Engineer: The target is an Acinetobacter lipoprotein SmpA/OmlA domain-containing protein: MNKKTLFALIFSALFAGCATTGNFEKRMEAKKGLSKEQLIDEMGIPAKEYKSESFEILEYYQSDTITLPRNSVSTVSGNTVYTNTTGGSYGVDCKLEFKLINGFVTNYRYTGALCKSY

The starting nanobody is: ELQLVESGGGLVQAGGSLTVSCAASGRTISTDNMGWSRQAPGKERELVAGILSNGRTFYADSVKGRFTISRDNAKNTLYLQMNSLKPEDTAMYYCAAESGGGSWYDGGKEFDYWGQGTQVTVSG

Folding the sequences together gives this model.
Amino acid sequence: MNKKTLFALIFSALFAGCATTGNFEKRMEAKKGLSKEQLIDEMGIPAKEYKSESFEILEYYQSDTITLPRNSVSTVSGNTVYTNTTGGSYGVDCKLEFKLINGFVTNYRYTGALCKSY
Amino acid sequence: ELQLVESGGGLVQAGGSLTVSCAASGRTISTDNMGWSRQAPGKERELVAGILSNGRTFYADSVKGRFTISRDNAKNTLYLQMNSLKPEDTAMYYCAAESGGGSWYDGGKEFDYWGQGTQVTVSG
């Protein structure tokens, strides 16, 4: 095996256990057809509800902090060392909305980097 | 652009059966959330049956056990089989689809695409 092939195999193995947007979408697709009561039983009480005459929206919100590897680059100018650090802790979220027609989940949409599942 | 055309409506005696169809064109409907709504004169539009992208179905209490929604992906057609028809089932029946592209809040709608409707009249 050449170096590019070995690197590709190692890189693929590193992704094998990650939470993915695809798994999240599969889980949310499975919520379609649930009644409002069943959805709340599975998802808990929503953060917000919007109700019109013809449909409802239930909104779920999650937030968390991720920590990225710190990357520090130091430069020397004269007798002074200047260090620039990137990475650290960042806030991420997931906003997830379910649309219900006649009391049944018909669709969902989401935004945010935390919208991932194993 | 998706277009929906209903057919198969007509006059039926109480207790009878009728199947209405909704032919879709412009794109496939195999993964759409779709439904049948009805509206009688002077009444609000009522969603009576739905079929979702995952294949699950649901029905209004007023028609449960009597109506069956189905989708034939090869024909790109949605059906509503109506059995044990009652005079109160008399209405214009509309096929509808949800594409998920619209606003859900102010100005939002339960469905994005609607057909012109087919009349079902049940005489008692």

Analyst: Every structure and every change in binding here comes from computation, not measurement.

Engineer: With each chain numbered sequentially, the first trial is D106->L in the binder's CDR3. Is it predicted to improve binding, or is it a liability?

Analyst: Neither; it's about neutral. Aspartate only grazes target Y50, and so does leucine, so the hydrophobic side chain appears to find little to bury against. The starting design remains the parent, the best so far, on which the next replacement is made.

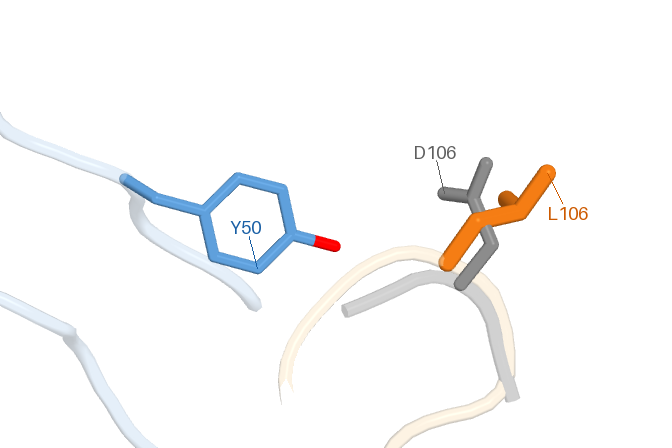
Binder D106->L beside target Y50, with the old side chain gray, the new one orange and the target's residues blue. Here and below, any dashes link polar atoms that lie close in one sampled model; the discussion ignores those that don't recur across predictions.

Engineer: Say whether N33->Y, in CDR1, raises predicted binding.

Analyst: It doesn't; it lowers it sharply. Asparagine hydrogen-bonds to the backbone of target T106, while the tyrosine variant has no reliable placement. A short amide probably fits against that backbone where a large ring cannot. N33 stays.

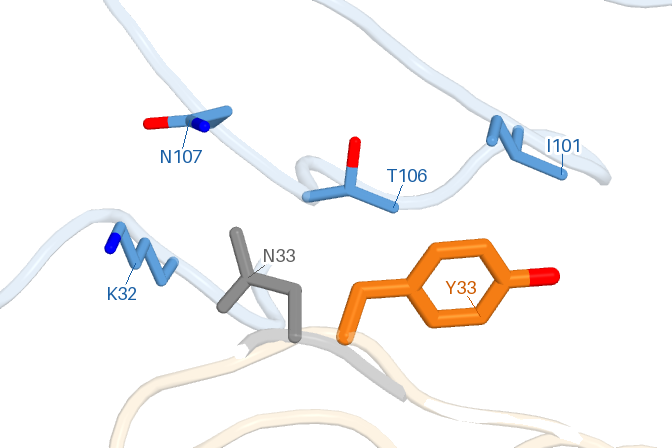
Binder N33->Y with target K32, I101, T106 and N107.

Engineer: Describe or two the predicted binding consequence of E110->H in CDR3.

Analyst: Steep decline. Glutamate rests against target I101 and bonds through its own backbone to target K99. Histidine could in principle keep that bond, but its pose is uncertain, so the cause is unclear. The parent stands.

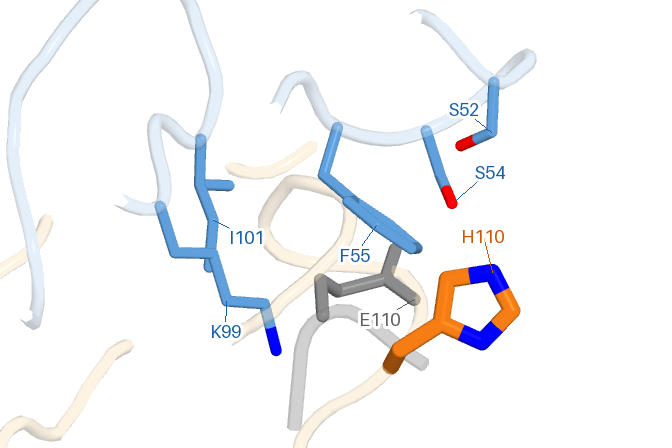
Binder E110->H laid onto the parent's pose, with target S54, F55, K99 and I101.

Engineer: True or false: relative to the parent, N33->Q with Y105->W in CDR3 is expected to favor binding.

Analyst: False; it would strongly disfavor it. In the parent, binder N33 holds the backbone of target T106, while binder Y105 lies against target Y50, I57 and E97 and hydrogen-bonds to E97. Both replacements are bulkier, and tryptophan lacks the hydroxyl. The variant has no dependable pose, and either change could be responsible. Neither is kept.

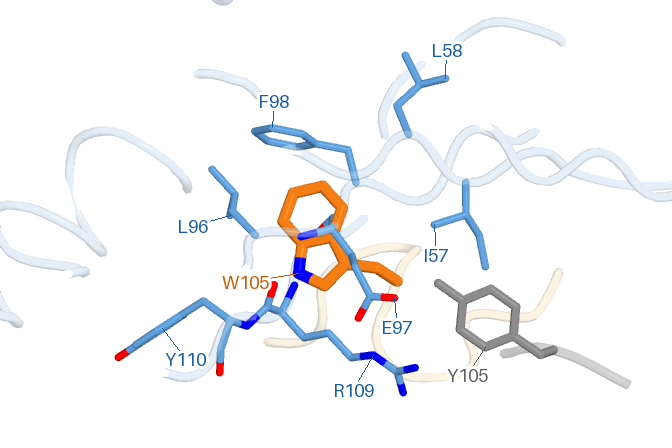
Binder Y105->W laid onto the parent's pose, with target I57, E97, R109 and Y110.

Engineer: Is predicted binding worse or better with Y105->L alone?

Analyst: Worse, so tyrosine stays. Leucine is hydrophobic but offers neither a flat ring for target Y50 and I57 nor a hydroxyl for target E97. Its contacts can't be assigned reliably, but I infer that this patch suits a ring with a polar tip.

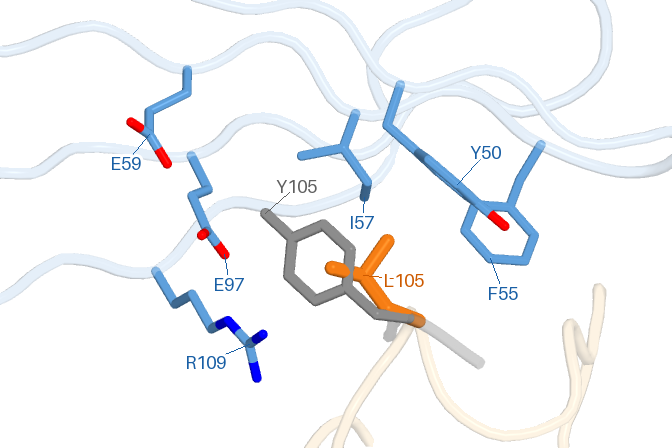
Binder Y105->L with target Y50, I57 and E97.

Engineer: Does F58->V in CDR2 improve modelled binding, or is it a liability?

Analyst: It improves it greatly. Phenylalanine lies against target F104 and T106; valine keeps F104 and meets target G33 in place of T106. The smaller, branched side chain may let CDR2 settle more comfortably while preserving hydrophobic contact. This variant becomes the parent.

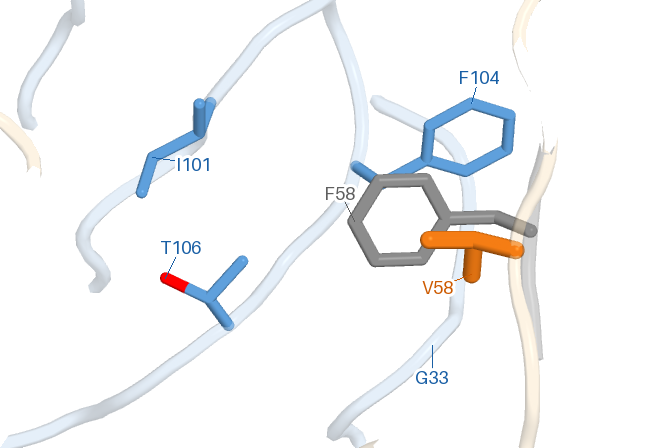
Binder F58->V with target G33, I101, F104 and T106.

Engineer: Say whether Y105->E raises computed binding.

Analyst: It doesn't; binding is predicted to fall a long way. The ring that covers target Y50, I57 and E97 is gone, and no trustworthy pose emerges. Glutamate would also put a negative charge near target E97, plausibly turning a hydrogen bond into repulsion. Y105 is retained.

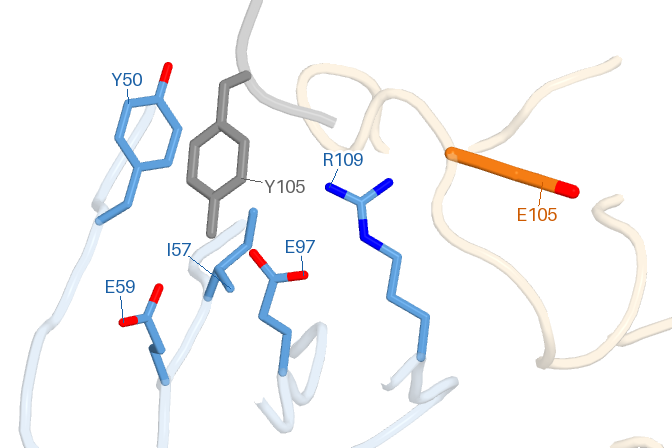
Binder Y105->E laid onto the parent's pose, with target Y50, I57, E59 and E97.

Engineer: Sum up the predicted binding consequence of L52->S in CDR2 together with E110->I.

Analyst: Large decline. Binder L52 leans on target K32 and T106. In this parent, binder E110 hydrogen-bonds to target S54, touches F55 and I101, and keeps its backbone bond to K99. Serine offers less nonpolar surface, and isoleucine's side chain cannot hydrogen-bond. Either loss might matter, but the variant can't be placed with confidence. Both are dropped.

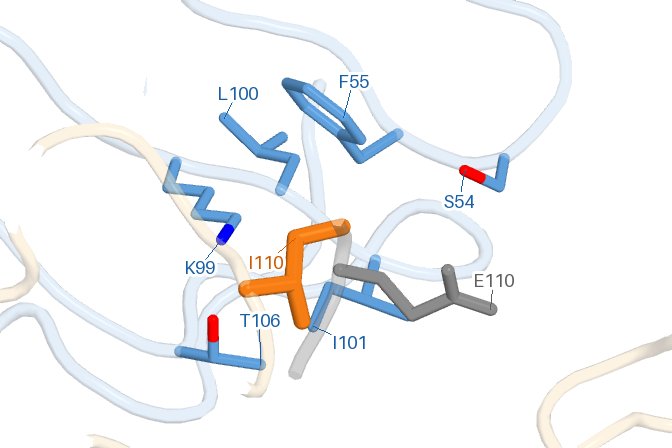
Binder E110->I laid onto the parent's pose, with target S54, F55, K99 and I101.

Engineer: True or false: S53->Y in CDR2 would favor predicted binding over the parent.

Analyst: False; it would disfavor it heavily. Serine hydrogen-bonds to target E29 and K32. Tyrosine carries its hydroxyl much farther out, probably too far to keep those bonds, though its pose is unresolved. Serine remains.

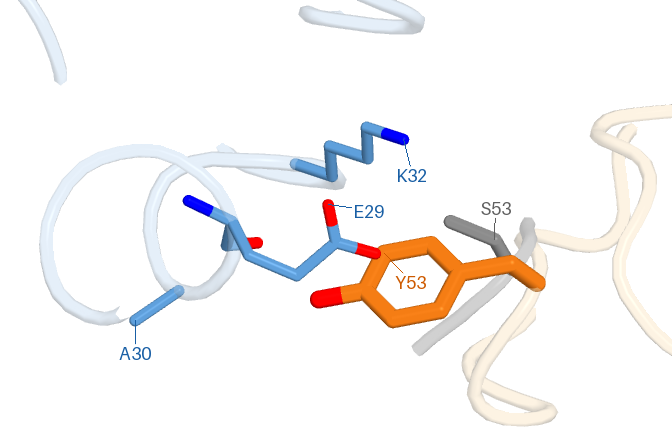
Binder S53->Y laid onto the parent's pose, with target E29, A30 and K32.

Engineer: Is modelled binding worse or better with G101->S and K109->D, both in CDR3?

Analyst: Better, and both enter the parent. Binder position 101 has no lasting target contact before or after, and position 109 keeps its backbone bond to target K99. The contacts don't explain the gain. Serine might stiffen the loop, or aspartate might suit the nearby lysine's charge, but neither can be credited alone.

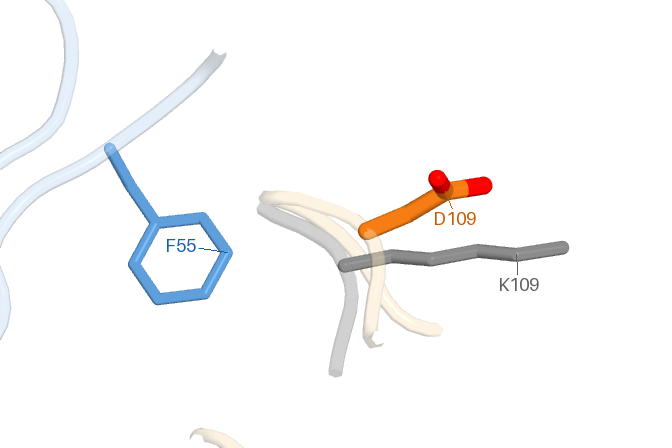
Binder K109->D with target F55.

Engineer: Do L52->F and Y59->L in CDR2 improve predicted binding, or are they a liability?

Analyst: They're a liability. Phenylalanine retains leucine's contacts with target K32 and T106 and adds G33, while binder position 59 only brushes target F104 either way. Added contact need not mean a better fit, and the two effects can't be separated. The parent is unchanged.

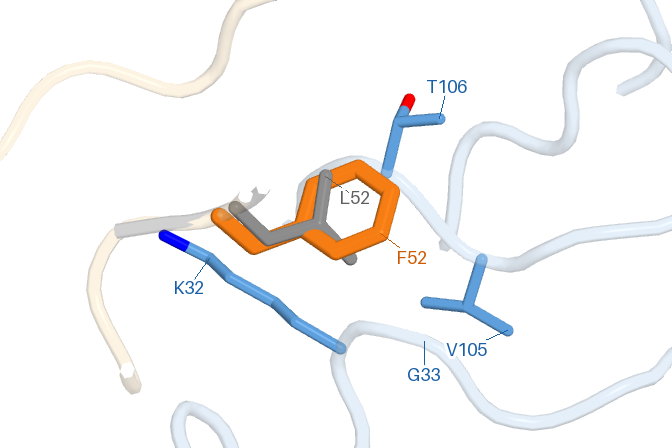
Binder L52->F with target K32, G33, V105 and T106.

Engineer: Say whether E110->Y with F111->I, in CDR3, raises expected binding.

Analyst: It doesn't; it lowers it severely, and the pose shifts. Where glutamate meets target S54, F55, K99 and I101, tyrosine bonds to the backbone of target E97 and lies against K99, N107, Y108 and R109. Binder position 111 loses its hold on target I101.

Elsewhere, binder S101 gains hydrogen bonds to target K32 and N107 and contact with Y108. However, binder G102 loses its bond to target R109, and binder W104 leaves target I57 and K99. The new contacts apparently don't compensate, and neither replacement is kept.

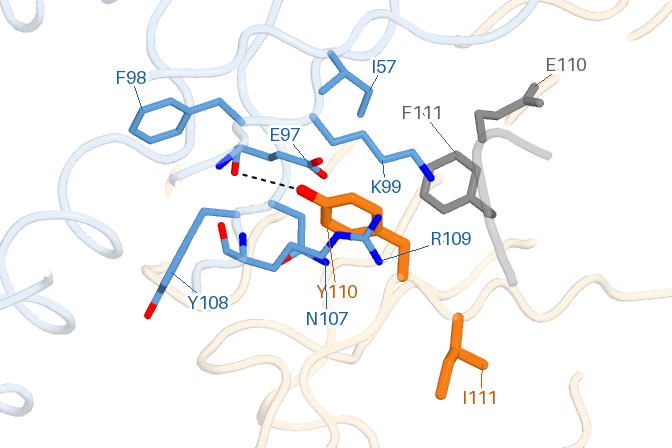
Binder E110->Y and F111->I, with the parent laid onto the new pose, beside target E97, K99, N107, Y108 and R109.

Engineer: Briefly, what is the predicted binding consequence of G102->E in CDR3?

Analyst: Major decline. Both residues bond through their backbone to target R109, so the contacts give no explanation. Glycine may permit a loop shape that glutamate strains. G102 stays.

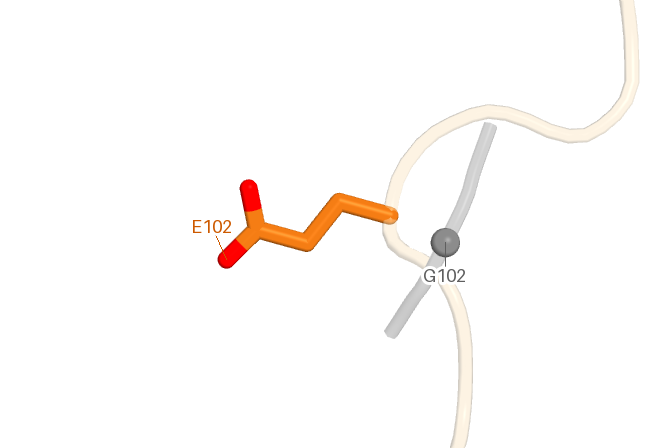
Binder G102->E, with no target residue close enough to be drawn.

Engineer: True or false: R56->Y in CDR2 with W104->Y in CDR3 is predicted to favor binding.

Analyst: False; it's strongly disfavored. Binder R56 bonds to the backbone of target A30 and K32 and touches G33. Binder W104 spreads across target I57, E97, K99, N107, Y108 and R109. Tyrosine probably matches neither arginine's hydrogen bonding nor tryptophan's breadth, but the pose is unreliable and neither change is isolated. The parent keeps both original residues.

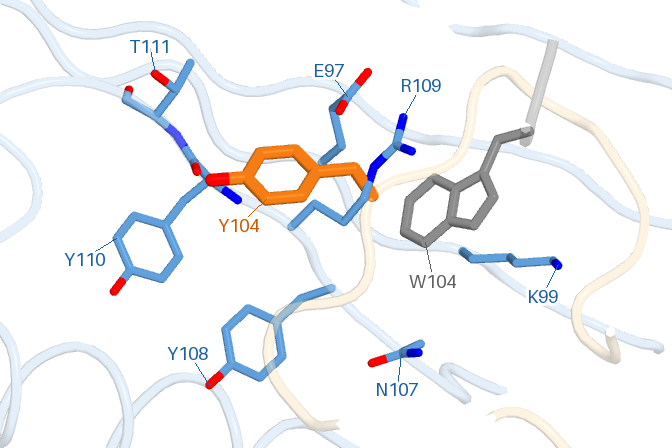
Binder W104->Y laid onto the parent's pose, with target E97, K99, N107, Y108 and R109.

Engineer: Is computed binding worse or better with D106->N?

Analyst: Better, and it is carried forward. Neither residue contacts the target consistently, and binder framework residue L47 stops resting against target N102, so the contacts don't account for the gain. Losing the charge may not be the whole explanation either, since leucine here is neutral, albeit in an earlier parent.

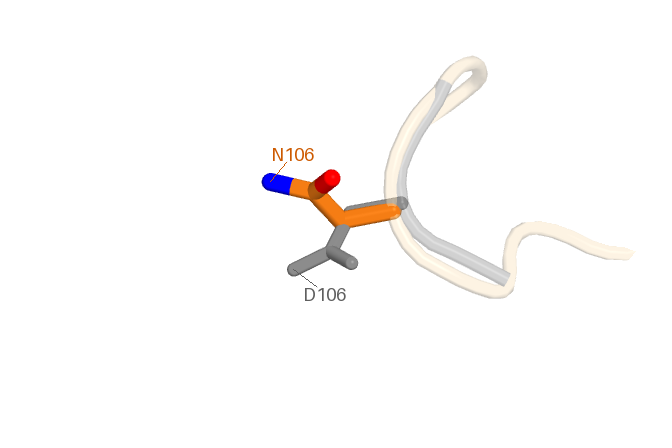
Binder D106->N, with no target residue near enough to show.

Engineer: Which design is best overall?

Analyst: The one carrying F58->V, G101->S, D106->N and K109->D, predicted to bind far better than the start, with a confidently modelled interface: ELQLVESGGGLVQAGGSLTVSCAASGRTISTDNMGWSRQAPGKERELVAGILSNGRTVYADSVKGRFTISRDNAKNTLYLQMNSLKPEDTAMYYCAAESGSGSWYNGGDEFDYWGQGTQVTVSG

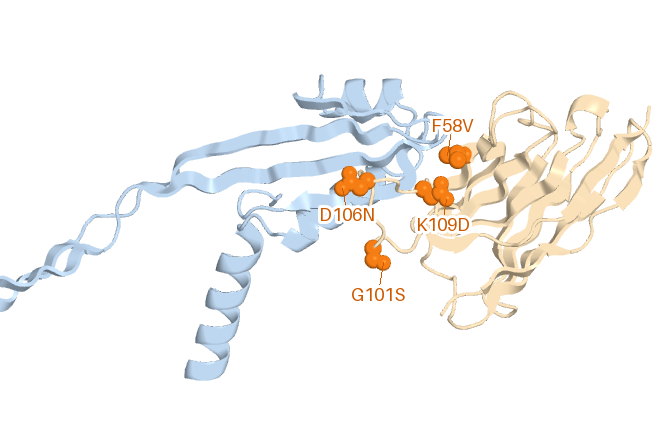
The whole final complex, with the target pale blue, the binder pale orange and the side chains that differ from the start as orange spheres.

Engineer: What does this target want from a binder?

Analyst: The predictions favor CDR3 aromatics on the target's strands: a broad W104 across the surface around target K99 and N107 to R109, and Y105 with its ring on target Y50 and I57 and a hydrogen bond to E97. Binder E98 forms a salt bridge with target K99, though no trial tests it. Binder E110 spans target S54, F55 and I101, with binder F111 also on I101.

On the other loops, they favor short polar side chains at binder 33 and 53, for the backbone of target T106 and for target E29 and K32 respectively. Binder N54 and R56 bond to the backbone around target K32, L52 supplies nonpolar contact, and compact valine at 58 suits target G33 and F104. Binder N106 and the S101 and D109 pair are also favored, for unclear reasons.

The predictions argue against tyrosine at binder 33 or 53, leucine or glutamate at 105, histidine at 110, and glutamate in place of G102. Replacements at 52, 56, 59, 104 and 111 lose only in pairs, so the case against each is less certain.